# Designing a nanobody against a phage KTSC domain protein

The target is a KTSC domain containing protein from an uncultured Caudovirales phage, and the sequence used here may represent a single domain of it.

Target sequence: MAIKKAIPTDIYDEDGNMIRIEFHDGSGEHILDALWDDRDEQTSENRTEFRKWAYHMMMQKDYKVDM

The site combines a helical face, a neighbouring strand and the loops around them. The binder is a nanobody, with three variable loops (CDR1 to CDR3) on a framework.

Starting design: EVQLVESGGGLVQPGGSLRLSCAASGRTDSINYVGWFRQAPGKGRELVASILQDGDSTYYPDSVEGRFTISRDNAKRMVYLQMNSLRAEDTAVYYCAAAEEDPYGRAIMYWGQGTQVTVSS

A model of the two together, with the target as the first chain:
Amino acid sequence: MAIKKAIPTDIYDEDGNMIRIEFHDGSGEHILDALWDDRDEQTSENRTEFRKWAYHMMMQKDYKVDM
Amino acid sequence: EVQLVESGGGLVQPGGSLRLSCAASGRTDSINYVGWFRQAPGKGRELVASILQDGDSTYYPDSVEGRFTISRDNAKRMVYLQMNSLRAEDTAVYYCAAAEEDPYGRAIMYWGQGTQVTVSS
């Protein structure tokens, strides 16, 4: 079976606030966007935790998350 | 638009058990991924259990495998974490987490407010 890749792209607004992480496969097709809940405080720690969570979600969906 | 509220935290002796609950409200029908994270003082959040409903899979890191069990009751909109054989290092604030997926490939990532678990003699 072919390995399913998920390639993340972090999207921020003009002020540096995390908006979402876009995941595309190895051929450039869209898989999923992980969206920031705007009720959450924008801190460096929280952005790191959001990214970790989004990656765990994709890995549990049988993707290899690849930068 | 989804709200998560944890309960069931408390003080427990080493070797004890505790069951955490997470009540989800709002538009919960599209929640496909649920999990529990914990955060000890001075540390980042650590995933301790998750369910992906599509594919019917669960995940546990080695640190809790065999001691913690995640479960979900969709009819009641509840997520549970059964924690057995508790140790001092399990002391943390425990957060419920959920991803609401729409048909357009977007998943909003929600956190609850947390519930404190303290394992101490």

Residues are numbered sequentially along each chain, not by an antibody convention. Every structure and outcome here is computed, and none comes from a laboratory measurement.

At the start, CDR3 pairs its backbone with the target strand at D33 and L35. Binder residues Y33, F37, A97, M109 and W111 gather around W53 of the target helix, while CDR2 meets target Q60 further along. Each mutant is made from the current lead, initially this design, and compared with it.

Mutant 1. L52I+S57W is inferior by the score, so the starting design stays. In CDR2, L52 rests against target Q60 and K61, whereas isoleucine reaches only Q60. Binder S57 hydrogen-bonds to Q60, and tryptophan replaces that bonding with simple packing. Either loss could matter, since the changes come together.

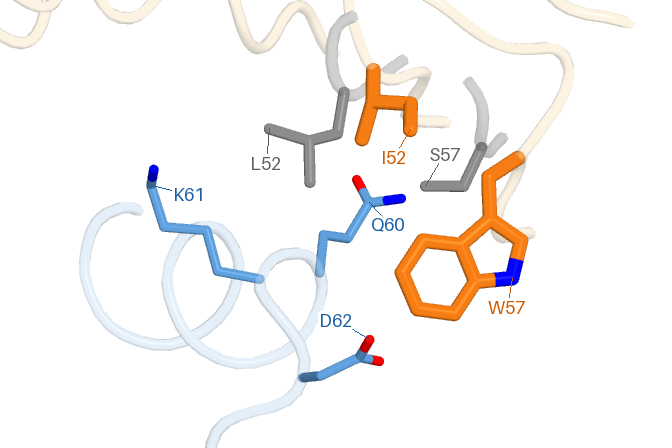
L52I+S57W near target Q60, K61 and D62, with old side chains gray, new ones orange and target residues blue. Here and below, any dashes link polar atoms that lie close in one sampled model; the discussion ignores those that don't recur across predictions.

Mutant 2. Y33Q+V34M is superior by the score and becomes the current lead. In CDR1, tyrosine lies against target W53, M57 and Q60. The slimmer glutamine keeps W53 and M57 and adds hydrogen bonds to W53, including its backbone. Binder V34 has no steady contact, and methionine only grazes W53. The pose also shifts: framework R45 gains a salt bridge to target D40, while framework hydrogen bonds to target R39, E45 and E49 disappear. Glutamine's bonds plausibly help, but neither change can be credited alone.

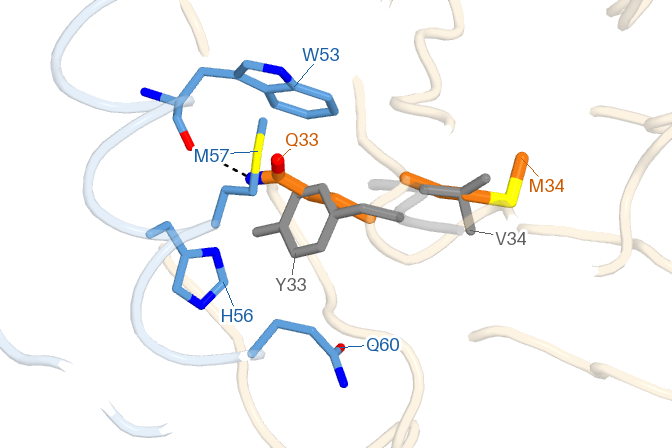
Y33Q+V34M with target W53, H56, M57 and Q60.

Mutant 3. By the score, Q33R is inferior to the current lead. Arginine reaches target Q60 and K61 and hydrogen-bonds to Q60, but it gives up glutamine's bonds to W53, and the pose moves. Its positive charge also sits close to that of K61. Repulsion and the lost bonds probably outweigh the wider reach.

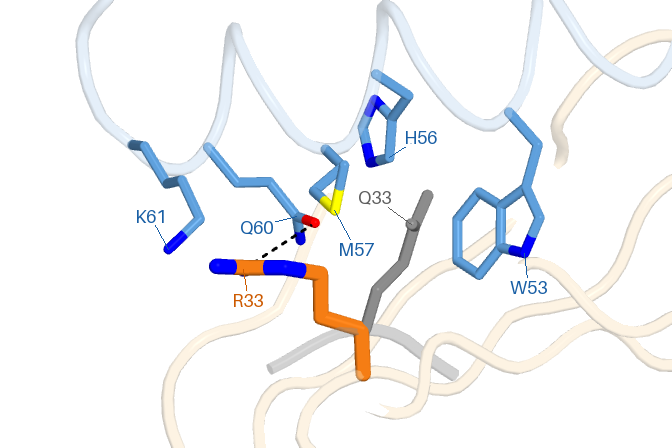
Q33R among target W53, H56, M57, Q60 and K61.

Mutant 4. L52F+D54H proves far inferior by the score. In the current lead, binder L52 spans target H56, M59 and Q60, but the larger, flat phenylalanine meets only Q60. Nearby in CDR2, D54 brushes Q60, and histidine finds no stable partner. Hydrogen bonds from binder Q33 to target W53 and from binder Q53 to target Q60 are also lost, suggesting that the pair disturbs how the loops sit on the helix.

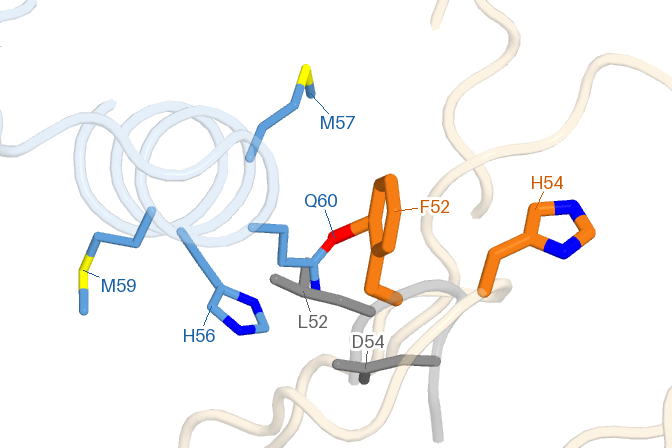
L52F+D54H beside target H56, M57, M59 and Q60.

Mutant 5. A99G+R106Y leaves the score about level and is not kept. Both changes lie in CDR3. Glycine removes the methyl group that A99 sets against target W53, leaving little contact. Tyrosine retains arginine's packing with target L35 and adds D33. A loss and a gain may cancel, or both may be unimportant.

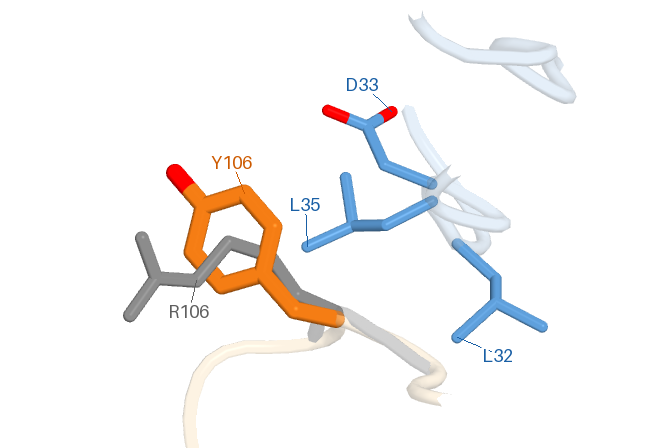
R106Y alongside target L32, D33 and L35.

Mutant 6. With I51M+E101L, the score is essentially unchanged, and the current lead stands. Position 51 in CDR2 hardly reaches target H56 with either side chain. In CDR3, leucine preserves the contact of E101 with target L32 but cannot form its salt bridge to target K61. A few contacts elsewhere also go, so the bridge appears dispensable, at least in this pairing.

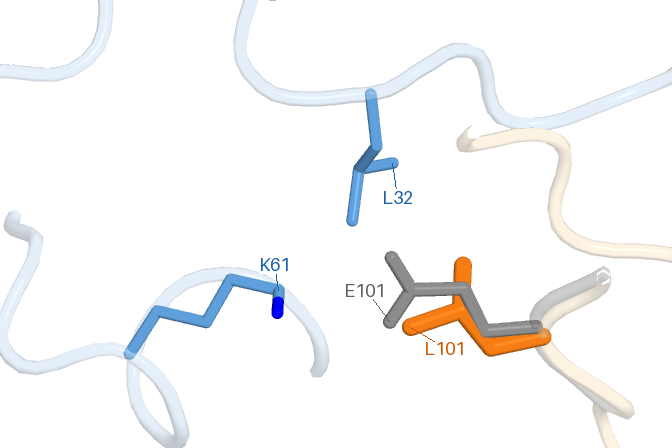
E101L with target L32 and K61.

Mutant 7. A107Y comes out inferior by the score. This CDR3 alanine touches target L32 and M57 while its backbone pairs with target D33 and L35. Tyrosine keeps all of that and adds target A34, although binder E101 loses touch with L32. The contacts do not clearly explain the decline; a large ring may crowd the space between strand and helix.

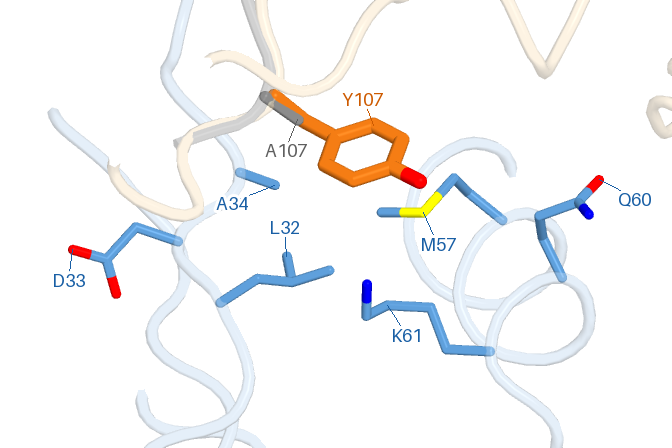
A107Y amid target L32, D33, A34, M57, Q60 and K61.

Mutant 8. N32I is superior by the score and is carried forward. Asparagine at this CDR1 position contacts only target Q60, while isoleucine also lies against M57. Binder Q53 gains a hydrogen bond to Q60 as well. A branched hydrocarbon suits methionine's nonpolar side chain better than an amide does, so covering M57 is a likely source of the gain.

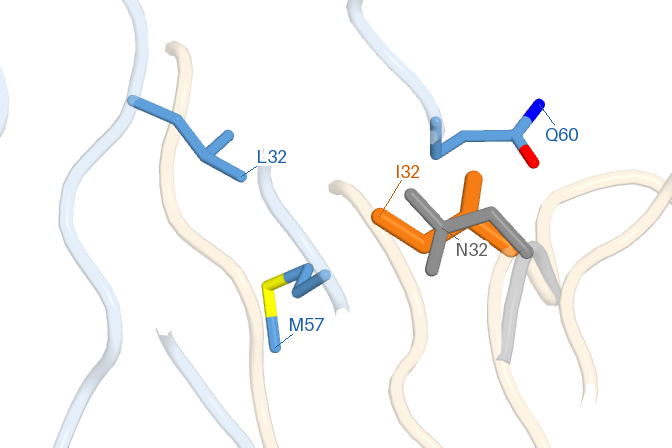
N32I near target L32, M57 and Q60.

Mutant 9. A99S scores about the same as the current lead and is set aside. Serine maintains alanine's packing against target W53 and adds a hydrogen bond to it. A hydroxyl must give up bonds to water when it enters an interface, which may be why the new bond brings no net benefit.

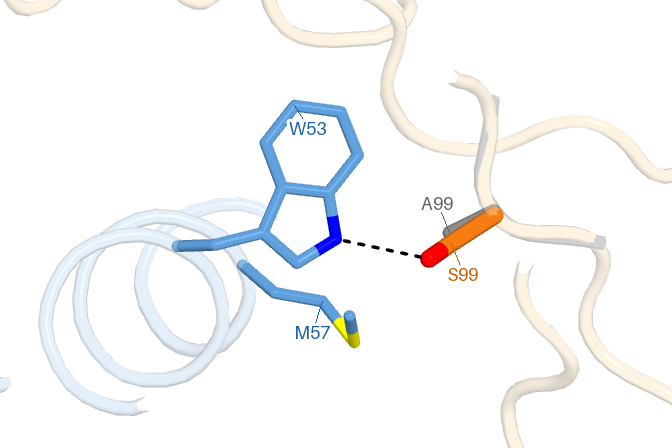
A99S next to target W53 and M57.

Mutant 10. The score places A99V far inferior to the current lead. Valine, like alanine, sits against target W53. Elsewhere, binder G44 loses a backbone hydrogen bond to target E45, and binder W111 picks up target R39. These differences hardly explain so large a drop. Since serine is tolerated here, as is glycine in a double change, the likely problem is too little room for a branched side chain.

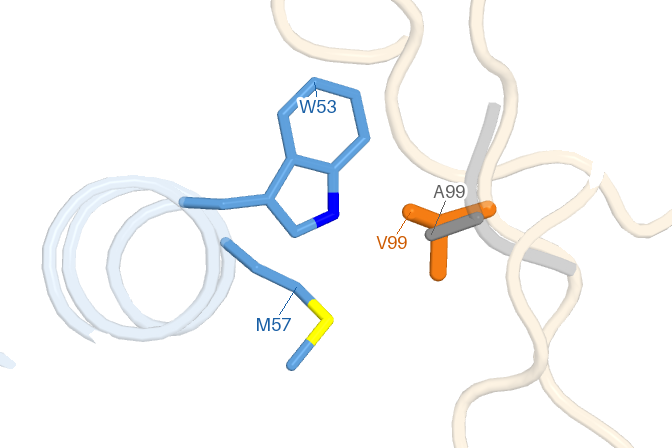
A99V with target W53 and M57.

Mutant 11. Y59L is on a par with the current lead by the score, and tyrosine stays. Both side chains at this CDR2 position lean on target H56, and binder W111 gains a contact with target D37. Leucine seems to supply enough surface here without an aromatic ring or a hydroxyl.

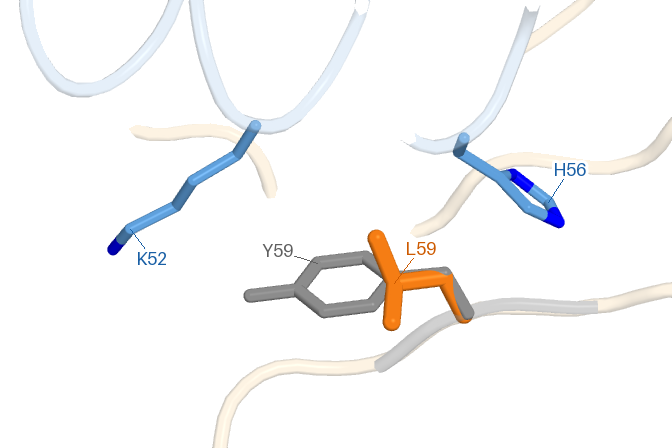
Y59L beside target K52 and H56.

Mutant 12. Q33Y+A107R is far inferior by the score. The complex cannot be modelled with confidence, so the new contacts are unknown. The pair removes the glutamine that bonds to the backbone of target W53 and puts a long, charged residue where alanine meets target L32 and M57. Both changes are plausible liabilities given mutants 2 and 7, but their shares cannot be separated.

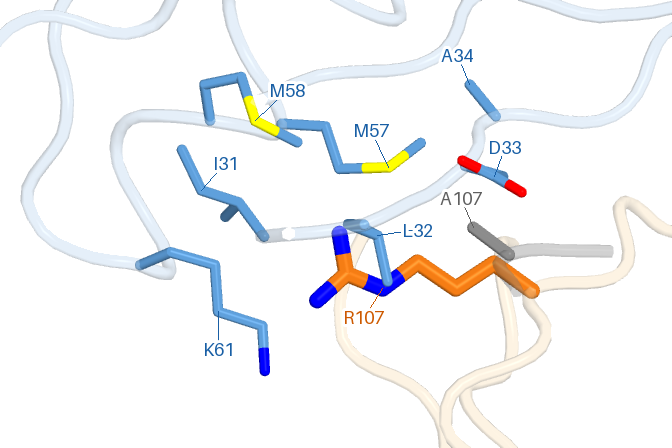
A107R, laid onto the earlier design's pose, with target I31, L32, D33, A34, M57, M58 and K61.

Mutant 13. L52D ranks as inferior by the score. Aspartate retains target Q60 but loses leucine's packing with H56 and M59. Neighbouring contacts rearrange, with binder Q33 gaining H56 and binder S50 no longer packing there. Isoleucine and phenylalanine at this position also reach only Q60, in inferior double mutants, so leucine's shape may matter along with its nonpolar character.

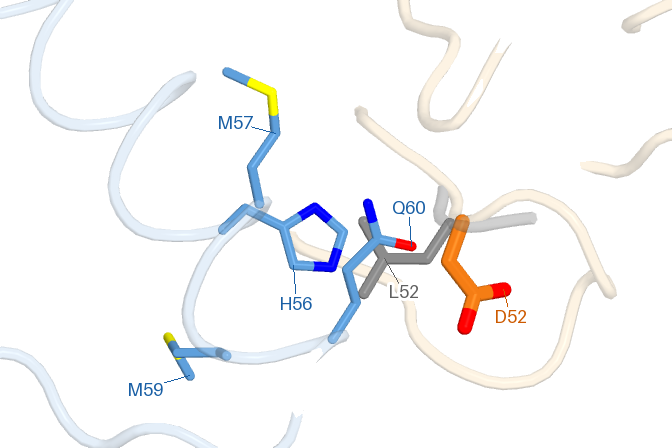
L52D near target H56, M57, M59 and Q60.

Mutant 14. S57D makes no real difference to the score and is not adopted. In CDR2, aspartate hydrogen-bonds to target H56 as serine does. Binder D54 gains contacts with target Q60, while binder Q53 loses a hydrogen bond to it. Either small polar residue appears to serve H56 adequately.

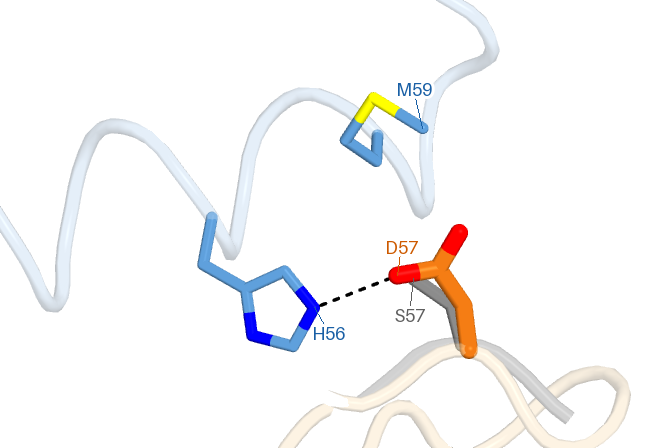
S57D alongside target H56 and M59.

Mutant 15. For R106F, the score is about even, so arginine remains. Phenylalanine keeps the contact with target L35 and adds D33, just as tyrosine does in mutant 5. Neither the positive charge nor the extra aromatic packing seems decisive at this CDR3 position.

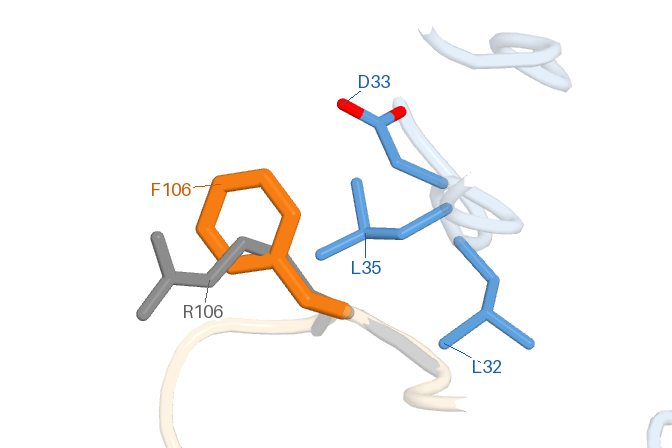
R106F with target L32, D33 and L35.

Mutant 16. D54K is superior by the score and is kept. Aspartate at this CDR2 position only skims target Q60. Lysine packs against Q60, makes a backbone hydrogen bond with it and forms a salt bridge with target D62. Similar Q60 contacts arise in mutant 14 without a gain, which points to the charge reversal near D62 as the likelier cause.

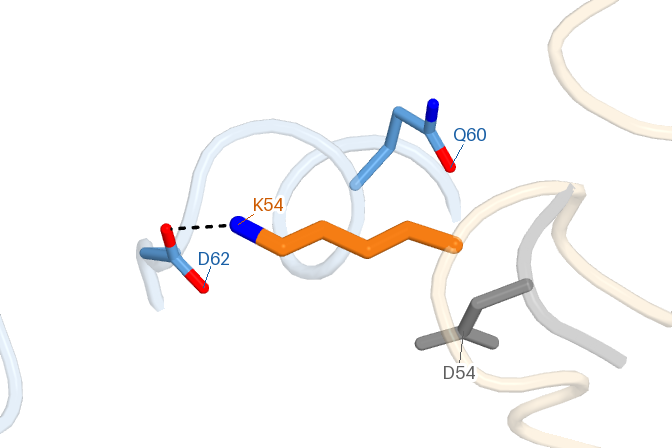
D54K beside target Q60 and D62.

The best design overall is mutant 16, which carries N32I+Y33Q+V34M+D54K. It is far superior to the starting design by the score, and its interface is predicted with confidence.

Final design: EVQLVESGGGLVQPGGSLRLSCAASGRTDSIIQMGWFRQAPGKGRELVASILQKGDSTYYPDSVEGRFTISRDNAKRMVYLQMNSLRAEDTAVYYCAAAEEDPYGRAIMYWGQGTQVTVSS

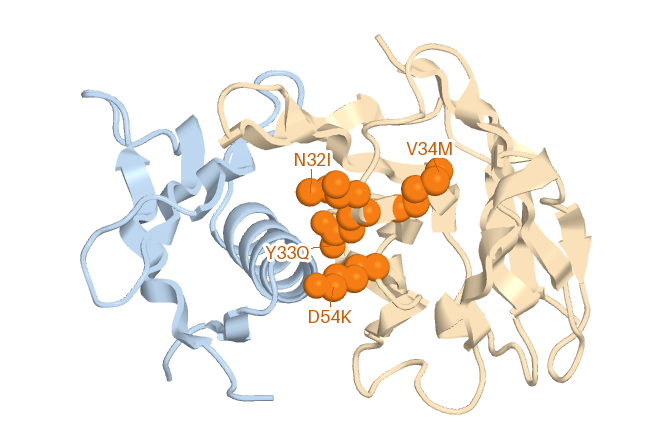
The whole final complex, with the target pale blue, the binder pale orange and side chains that differ from the start as orange spheres.

The predictions favor a binder that covers the target helix while pairing with the adjacent strand. Binder G105 and A107 supply the backbone pairing at target D33 and L35, and binder Q33, F37, L47, S50, A97, A99 and M109 surround target W53. Many of these positions are never varied, so their importance is inferred from contacts alone.

Along the helix, the favored binder side chains are a nonpolar isoleucine at 32 against target M57, a neutral glutamine at 33 (introduced together with M34) bonding to target W53, leucine at 52 across target H56, M59 and Q60, and a positive lysine at 54 facing target D62. There is more freedom at binder 57, which accepts serine or aspartate, and at 59, 106 and apparently 51 and 101.

The predictions disfavor bulk at binder 99 and 107, arginine at 33 near target K61, and the tested replacements for binder L52. Added contacts alone do not reliably improve predicted binding: the side chain also needs to fit the available space and suit the charge and polarity around it.